User: The target is the RNase NYN domain of human endoribonuclease ZC3H12A: LRPVVIDGSNVAMSHGNKEVFSCRGILLAVNWFLERGHTDITVFVPSWRKEQPRPDVPITDQHILRELEKKKILVFTPSRRVGGKRVVCYDDRFIVKLAYESDGIVVSNDTYRDLQGERQEWKRFIEERLLMYSFVNDKFMPPDDPLGRHGPSLDN

The starting minibinder is: MEEARLKRRYRYYKRWLRWLERVIREARKKKNKNKGQLKNLIEQRKKVKEFIKQLRKRIKELRREKQ

Modelled complex:
């Protein structure tokens, strides 16, 4: 089985309907891969997400982030203060770079267009190794789910 | 071999797009629809369509390279 690299922000925001950073979504995705025998799972989340929540930046089940970090599944990416907002411009670079270097897959609904334009090898990697997904009825559902019998191979 | 793998991914994402369009249609029928969920699904459909176009373009390029 290939290494699995999960874009934590993409998954958490998707589960939270683009309104809330839902850490439960990350747990659902991790468990989906664990249940299928994946042992090399890395989730990237910006480090500022572990700070005390503000009312205008909603996050739910934040304790999940530290629990997954203790299990060596989740890794916090460096973050910077930019004009009072925490914009992590570079976490997608960590995601794509690690997945490419480890010959893994990337779990995200983002195609990383800017990174594709930067390096041809990343463009070809994303074409072959991006795994998109949906949340339906609180279930993580990548294309390799029973409703779509023949998804992209996770073994290649 | 690369062409065959990409064709398989292309066909699978096209079937997944059809399923996603069905999910969106059913979500729109609900009287008390979840507007955030519907918006998220519509944005996802757009990204899947774009990715499918990218895969098709690459498959076309590989065919030309064999000529």
């Amino acid at each position: 089985l290939r290494p699995v690299v999960i874009d934590g922000s993409n998954v958490a925001m998707s589960h939270g309907n683009k309104e809330v950073f839902s850490c439960r979504g990350i747990l659902l995705a991790v468990n989906w891969f664990l249940e299928r025998g994946h042992t090399d799972i890395t989730v990237f989340v910006p480090s500022w997400r572990k700070e005390q929540p503000r009312p205008d930046v909603p996050i739910t089940d934040q304790h999940i982030l530290r629990e997954l970090e203790k299990k060596k599944i989740l890794v916090f990416t460096p973050s910077r203060r930019v004009g009072g907002k925490r914009v992590v411009c570079y976490d997608d670079r960590f995601i794509v770079k690690l997945a490419y270097e480890s010959d893994g897959i990337v779990v995200s609904n983002d195609t990383y267009r800017d990174l594709q334009g930067e390096r041809q090898e990343w463009k070809r990697f994303i074409e072959e190794r991006l795994l998109m997904y949906s949340f339906v009825n609180d279930k993580f559902m990548p294309p390799d789910d029973p409703l779509g019998r023949h998804g992209p191979s996770l073994d290649n | 071999m690369e062409e065959a793998r990409l064709k398989r991914r292309y066909r699978y994402y096209k079937r997944w797009l059809r399923w996603l369009e069905r999910v969106i249609r059913e979500a729109r029928k609900k009287k008390n629809k979840n507007k955030g969920q519907l918006k998220n699904l519509i944005e996802q459909r757009k990204k899947v369509k774009e990715f499918i176009k990218q895969l098709r373009k690459r498959i076309k390029e590989l065919r030309r390279e064999k000529q």

Where do they meet?

Advisor: The binder's two helices cover the target's helix around Glu127 and Glu128, the stretch from Leu130 to Ser134, and loops around Lys18 and Pro143. All structures and binding effects here are computed, not measured.

User: What does Leu6Val/Asn40Lys/Lys47Ala do to the binder?

Advisor: Leu6 rests on target Glu127, Asn40 hydrogen-bonds to Ser14's backbone, and Lys47 grazes Asn109 and Met132. The variant ranks worse. Val6 only brushes Glu128, Lys40 touches Ser14 without bonding, and Ala47 stays peripheral. Lost packing or bonding could explain it, but no change is isolated.

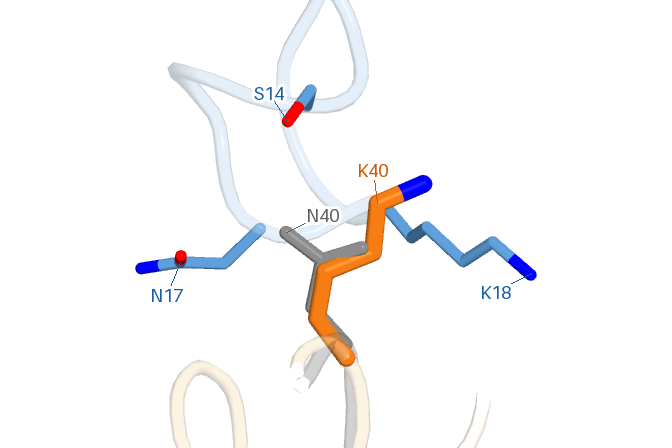
Asn40Lys near Ser14, Asn17 and Lys18, with the old side chain gray, the new one orange and target residues blue. Here and below, any dashes link polar atoms that lie close in one sampled model; only those that persist from model to model count as bonds in the text.

User: And Arg15Lys?

Advisor: Arg15 has no lasting target contact. Predicted affinity holds steady. Lys15 lies near target Arg149, but keeping the same charge probably alters little.

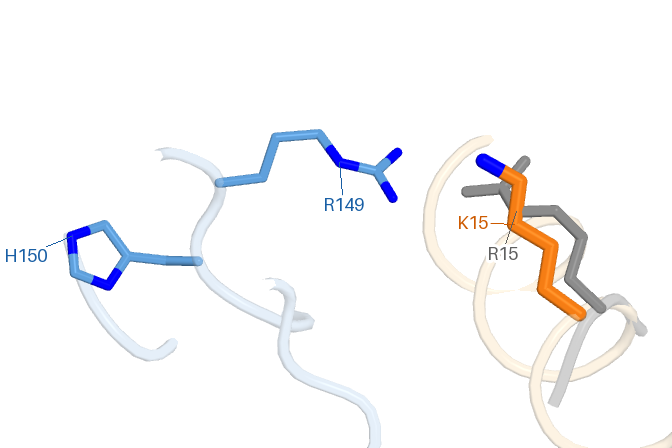
Arg15Lys near target Arg149 and His150.

User: What about Arg9Ile?

Advisor: Arg9 hydrogen-bonds to the target backbone at Glu127, Glu128 and Leu130, and lies against Glu128 and Pro152. Predicted affinity falls. Ile9 keeps only the Glu128 packing. The lost bonds may contribute, and a side chain branched near the backbone may suit this helix poorly.

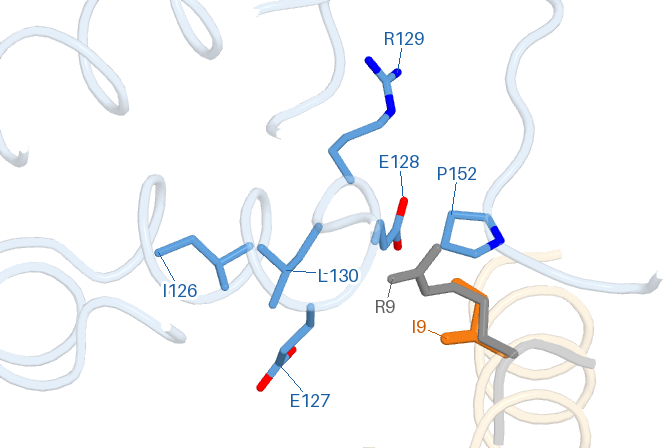
Arg9Ile near target Glu127, Glu128 and Leu130.

User: How does Glu2Asp/Leu6Ile/Arg9Val fare?

Advisor: Glu2 sits near the target's like-charged Glu128, Leu6 meets Glu127, and Arg9 makes those backbone bonds. This is a poorer predicted binder. Asp2 loses contact, Ile6 shifts to Glu128, and Val9 retains only Pro152. Branching at position 9 is again a suspect, though the other changes may contribute.

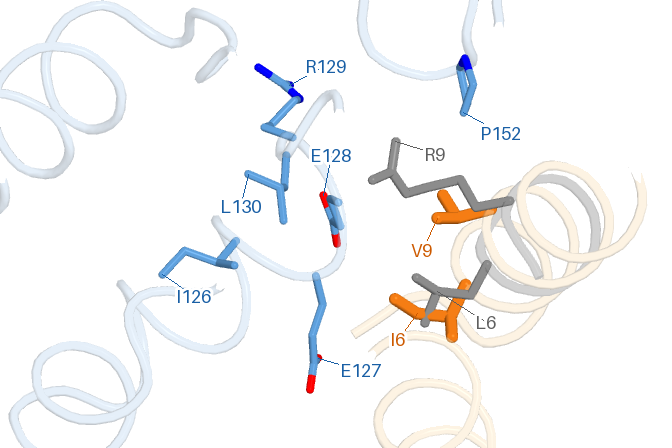
Arg9Val and Leu6Ile near target Glu127, Glu128 and Pro152.

User: And Val48Ile?

Advisor: Val48 skims target Met132. The ranking is about the same. Ile48 also just skims it, so the added carbon seems to gain little.

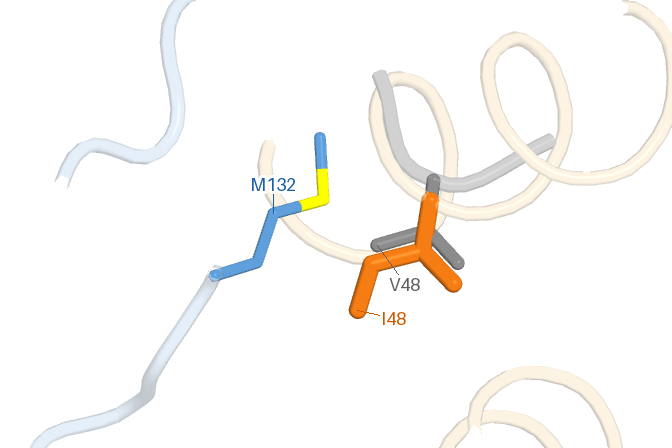
Val48Ile beside target Met132.

User: What happens with Tyr12Phe?

Advisor: Tyr12 bonds to target Pro143's backbone and nestles against Pro143, Gly151 and Pro152. The change is expected to reduce affinity. Phe12 touches Pro143 and Asp144 without a hydrogen bond, suggesting that an aromatic ring here benefits from a hydroxyl anchor.

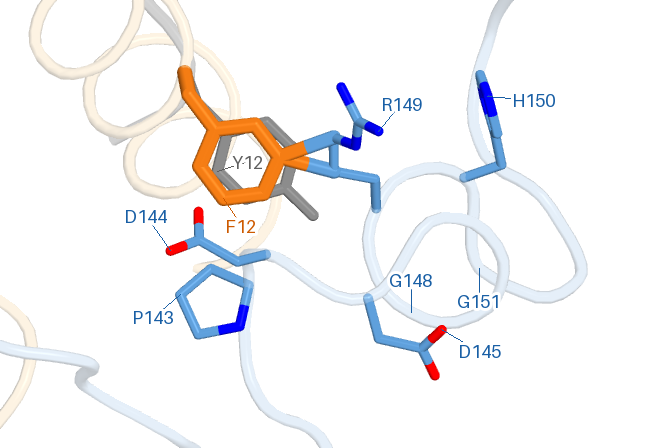
Tyr12Phe near target Pro143, Asp144 and Gly151.

User: What about Trp19Lys/Gly36Ala?

Advisor: Trp19 covers target Ser134 and Met141, while Gly36 grazes Asn17. The variant ranks better and becomes the running best. Lys19 just reaches Asp144, and Ala36 meets target Glu19. Charge attraction or a steadier helix could help, but their shares are unknown.

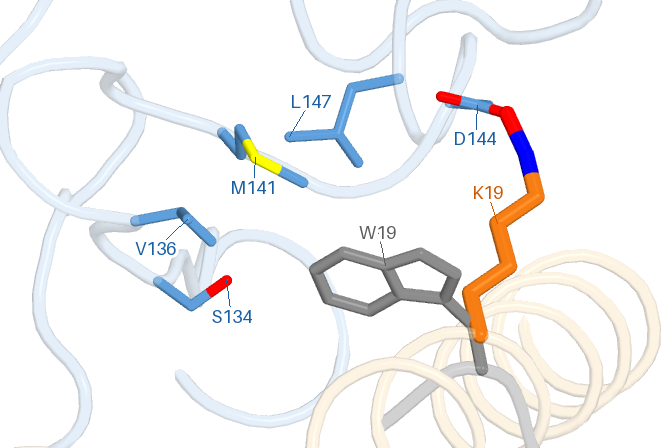
Trp19Lys near target Ser134, Met141 and Asp144.

User: And Gln44Ile on that design?

Advisor: Gln44, in helix 2, touches target Ser134 but no longer hydrogen-bonds to it. Predicted affinity rises sharply, making this the running best. Ile44 fits against both Asn109 and Ser134, and binder Arg9 gains a bond to target Ser153. A compact hydrophobic group probably fills this spot better than an amide lacking a partner.

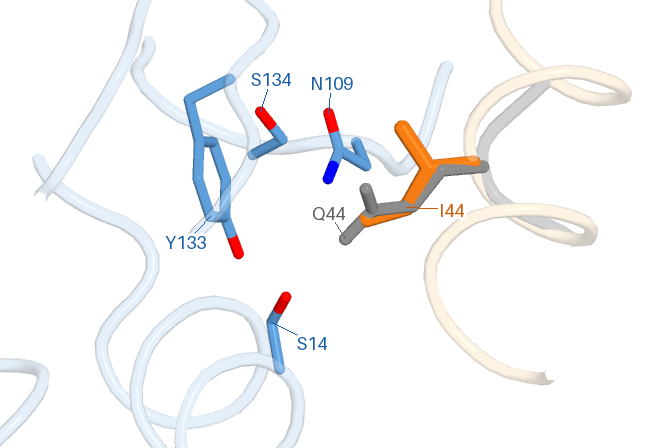
Gln44Ile near target Asn109 and Ser134.

User: How about Trp16Phe/Arg58Ser?

Advisor: Trp16 spans target Met132, Tyr133, Pro142 and Pro143; Arg58 touches Glu127 and the like-charged Arg124. Predicted affinity hardly moves, so neither change is kept. Phe16 retains all but Pro142, and Ser58 bonds to Glu127. The smaller ring may suffice, or the effects may cancel.

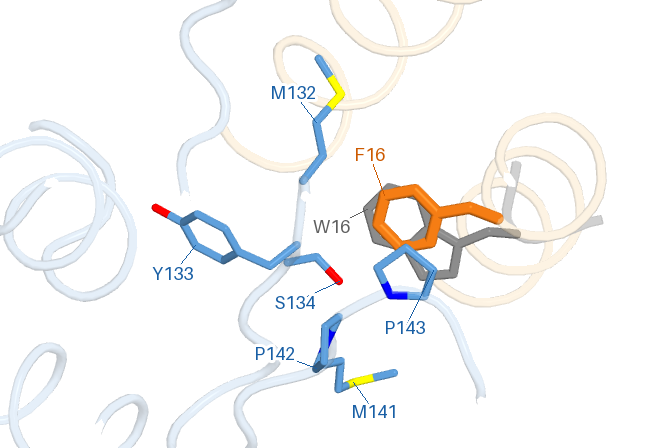
Trp16Phe near target Met132, Tyr133, Pro142 and Pro143.

User: And Glu43Asp?

Advisor: Glu43 has only glancing contact with target Lys18. The variant ranks level with the running best. Asp43 forms a salt bridge to Lys18, perhaps too exposed to water to add much.

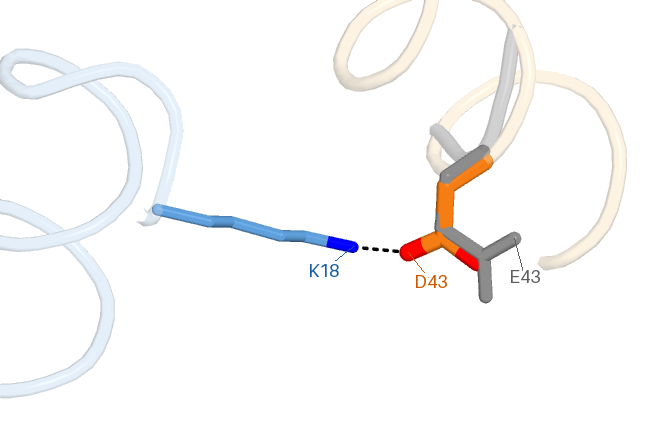
Glu43Asp beside target Lys18.

User: What does Glu2His/Leu20Phe/Ile44Thr do?

Advisor: Glu2 neighbors target Glu128, Leu20 brushes Ser134, and Ile44 sits against Asn109 and Ser134. Predicted affinity falls. His2 bonds to Glu128 and Phe20 leans on Ser134, but Thr44 only grazes Asn109 and Tyr133. Lost hydrophobic bulk at position 44 is a plausible cause, though not isolated.

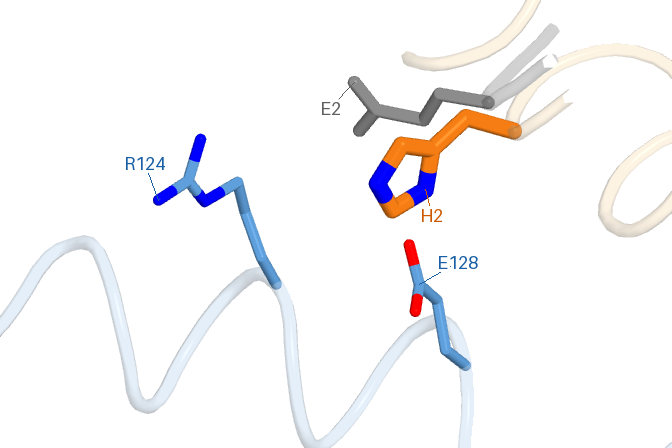
Glu2His near target Arg124 and Glu128.

User: And Tyr13Phe/Phe51His?

Advisor: Tyr13 bonds to the target backbone at Leu130 and Met132, and touches Met132 and Pro143. Phe51 lies among Thr111, Glu127, Leu130 and Met132. This is a far poorer predicted binder. Phe13 keeps only its Met132 packing, and His51 meets just Ile126 and Met132. Removing the hydroxyl and making position 51 polar probably loosen the interface's center, in unknown proportions.

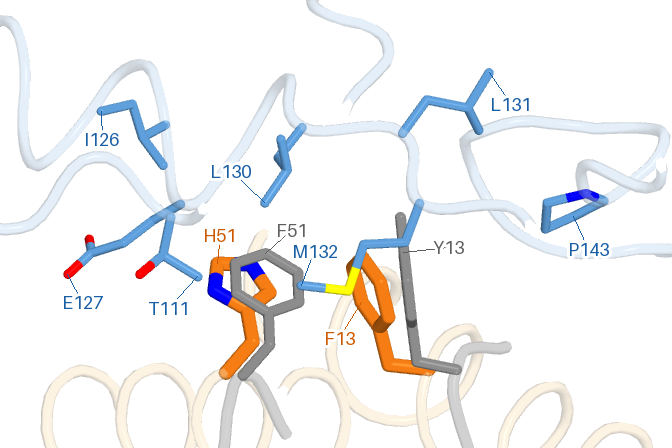
Phe51His and Tyr13Phe near target Ile126, Leu130 and Met132.

User: What about Leu41Ile?

Advisor: Leu41 lightly touches target Ser134 and Phe135. Predicted affinity is essentially unchanged. Ile41 brushes Phe135 and Val136 instead, apparently too loosely for its shape to matter.

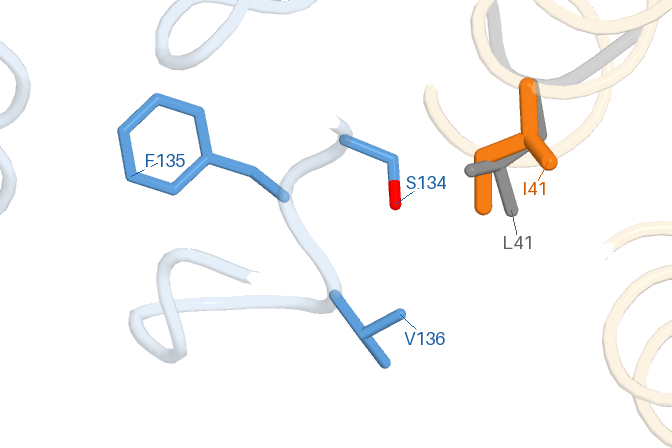
Leu41Ile near target Ser134, Phe135 and Val136.

User: How does Glu2Arg/Tyr12Met/Trp16Phe fare?

Advisor: Glu2 faces target Glu128. Tyr12 now bonds to the backbone at Asp144 and Asp145 and contacts Pro143, Gly151 and Pro152, while Trp16 spans Met132, Tyr133, Pro142 and Pro143. The combination is expected to enhance affinity and becomes the running best. Arg2 forms a salt bridge with Glu128, despite nearby Arg124. Met12 keeps only Pro143, and Phe16 loses Met132. Turning repulsion into attraction may help, and flexible methionine may need no anchor, but no single change can take the credit.

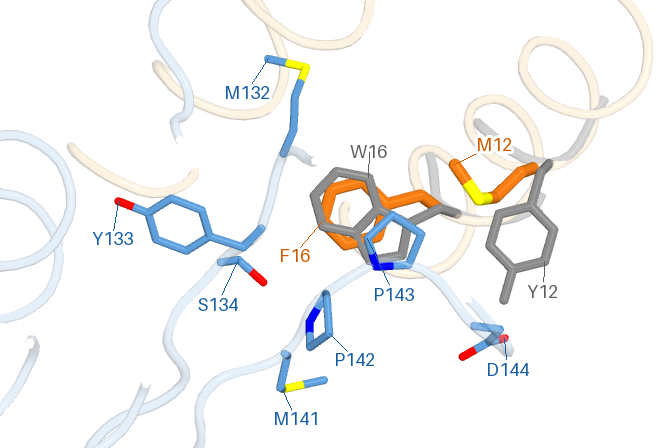
Trp16Phe and Tyr12Met near target Tyr133, Pro142 and Pro143.

User: And Arg9Leu?

Advisor: Arg9 still bonds to the target backbone at Glu127, Glu128 and Leu130. The variant ranks about the same. Leu9 gives up those bonds and rests against Glu128 and Pro152, so they appear dispensable here. Leucine suits helices better than isoleucine or valine, which may explain the contrast, though the surrounding design also differs.

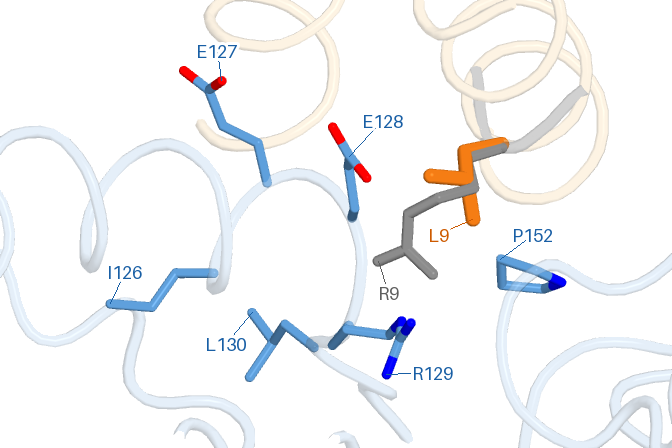
Arg9Leu near target Glu128, Leu130 and Pro152.

User: What about Arg2Gln/Arg9Ala?

Advisor: Arg2 pairs with target Glu128, and Arg9 holds the neighboring backbone. Predicted affinity stays level. Gln2 hydrogen-bonds to Glu128, while Ala9 merely skims Glu127. This suggests that a neutral partner for Glu128 suffices, and that helix compatibility matters more than size at position 9.

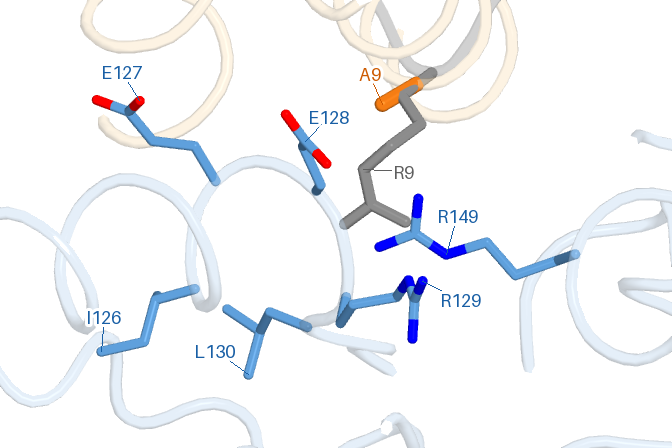
Arg9Ala near target Glu127, Glu128 and Leu130.

User: And Arg8Val/Ile44Ser/Phe51His?

Advisor: Arg8 has no regular target contact, Ile44 meets target Asn109 and Ser134, and Phe51 touches Thr111, Ile126, Glu127, Leu130 and Met132. The variant ranks worse. Val8 stays clear, Ser44 grazes Asn109, and His51 retains only Leu130 and Met132. Reduced packing at positions 44 and 51 is the likely cause, though the changes cannot be separated.

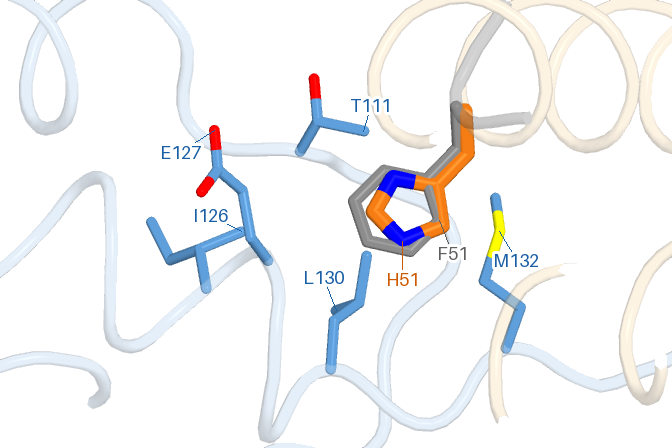
Phe51His near target Thr111, Leu130 and Met132.

User: What happens with Gln37Val?

Advisor: Gln37 hydrogen-bonds to target Asn137. Predicted affinity is much the same. Val37 lies against Asn17 instead, and binder Asn40 switches its bond from Ser14 to Asn17. These edge contacts seem interchangeable.

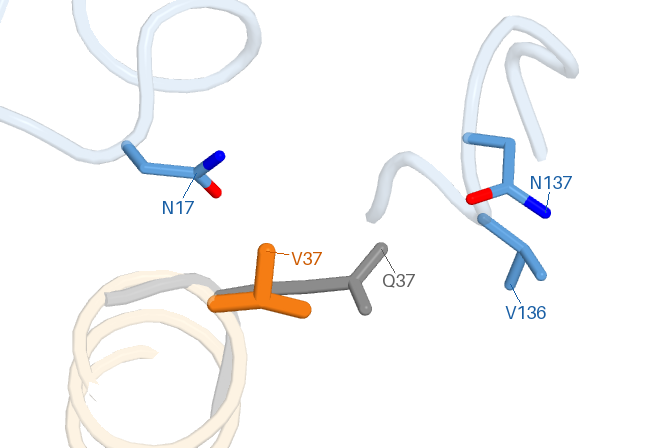
Gln37Val near target Asn17, Val136 and Asn137.

User: Which design comes out best, and what does this target want?

Advisor: The best carries Glu2Arg/Tyr12Met/Trp16Phe/Trp19Lys/Gly36Ala/Gln44Ile. It is a far better predicted binder than the start, with a confidently modelled interface.

Its sequence is: MREARLKRRYRMYKRFLRKLERVIREARKKKNKNKAQLKNLIEIRKKVKEFIKQLRKRIKELRREKQ

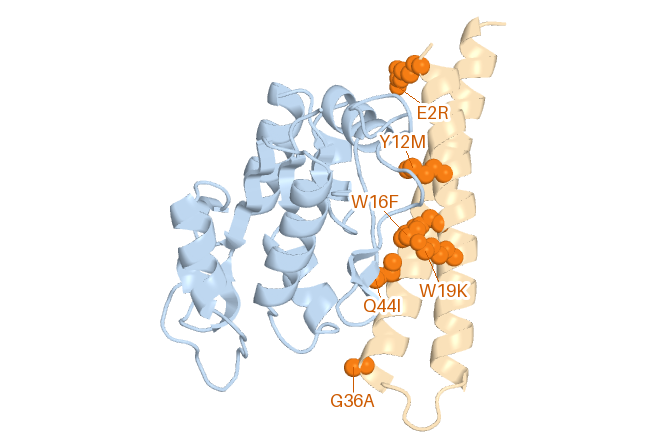
The final complex, with the target pale blue, the binder pale orange and side chains that differ from the start as orange spheres.

The predictions most clearly favor hydrophobic isoleucine at binder position 44, against target Asn109 and Ser134. They also favor keeping Tyr13, whose hydroxyl can bond to the target backbone, and Phe51, against Leu130 and Met132, although neither is changed alone.

Around that center, the favored design places binder Met12 and Phe16 against target Pro143, Lys19 by Asp144 and Ala36 by Glu19, with arginine at position 2 facing Glu128. Their support comes from combined changes, and glutamine also appears acceptable at position 2. Position 9 accepts arginine, leucine or alanine in the later design, while the changes at 15, 37, 41, 43 and 48 make little difference.

The predictions argue against isoleucine or valine at position 9 and phenylalanine at 12. With less certainty, they disfavor small polar residues at 44, histidine at 51 and removing Tyr13's hydroxyl.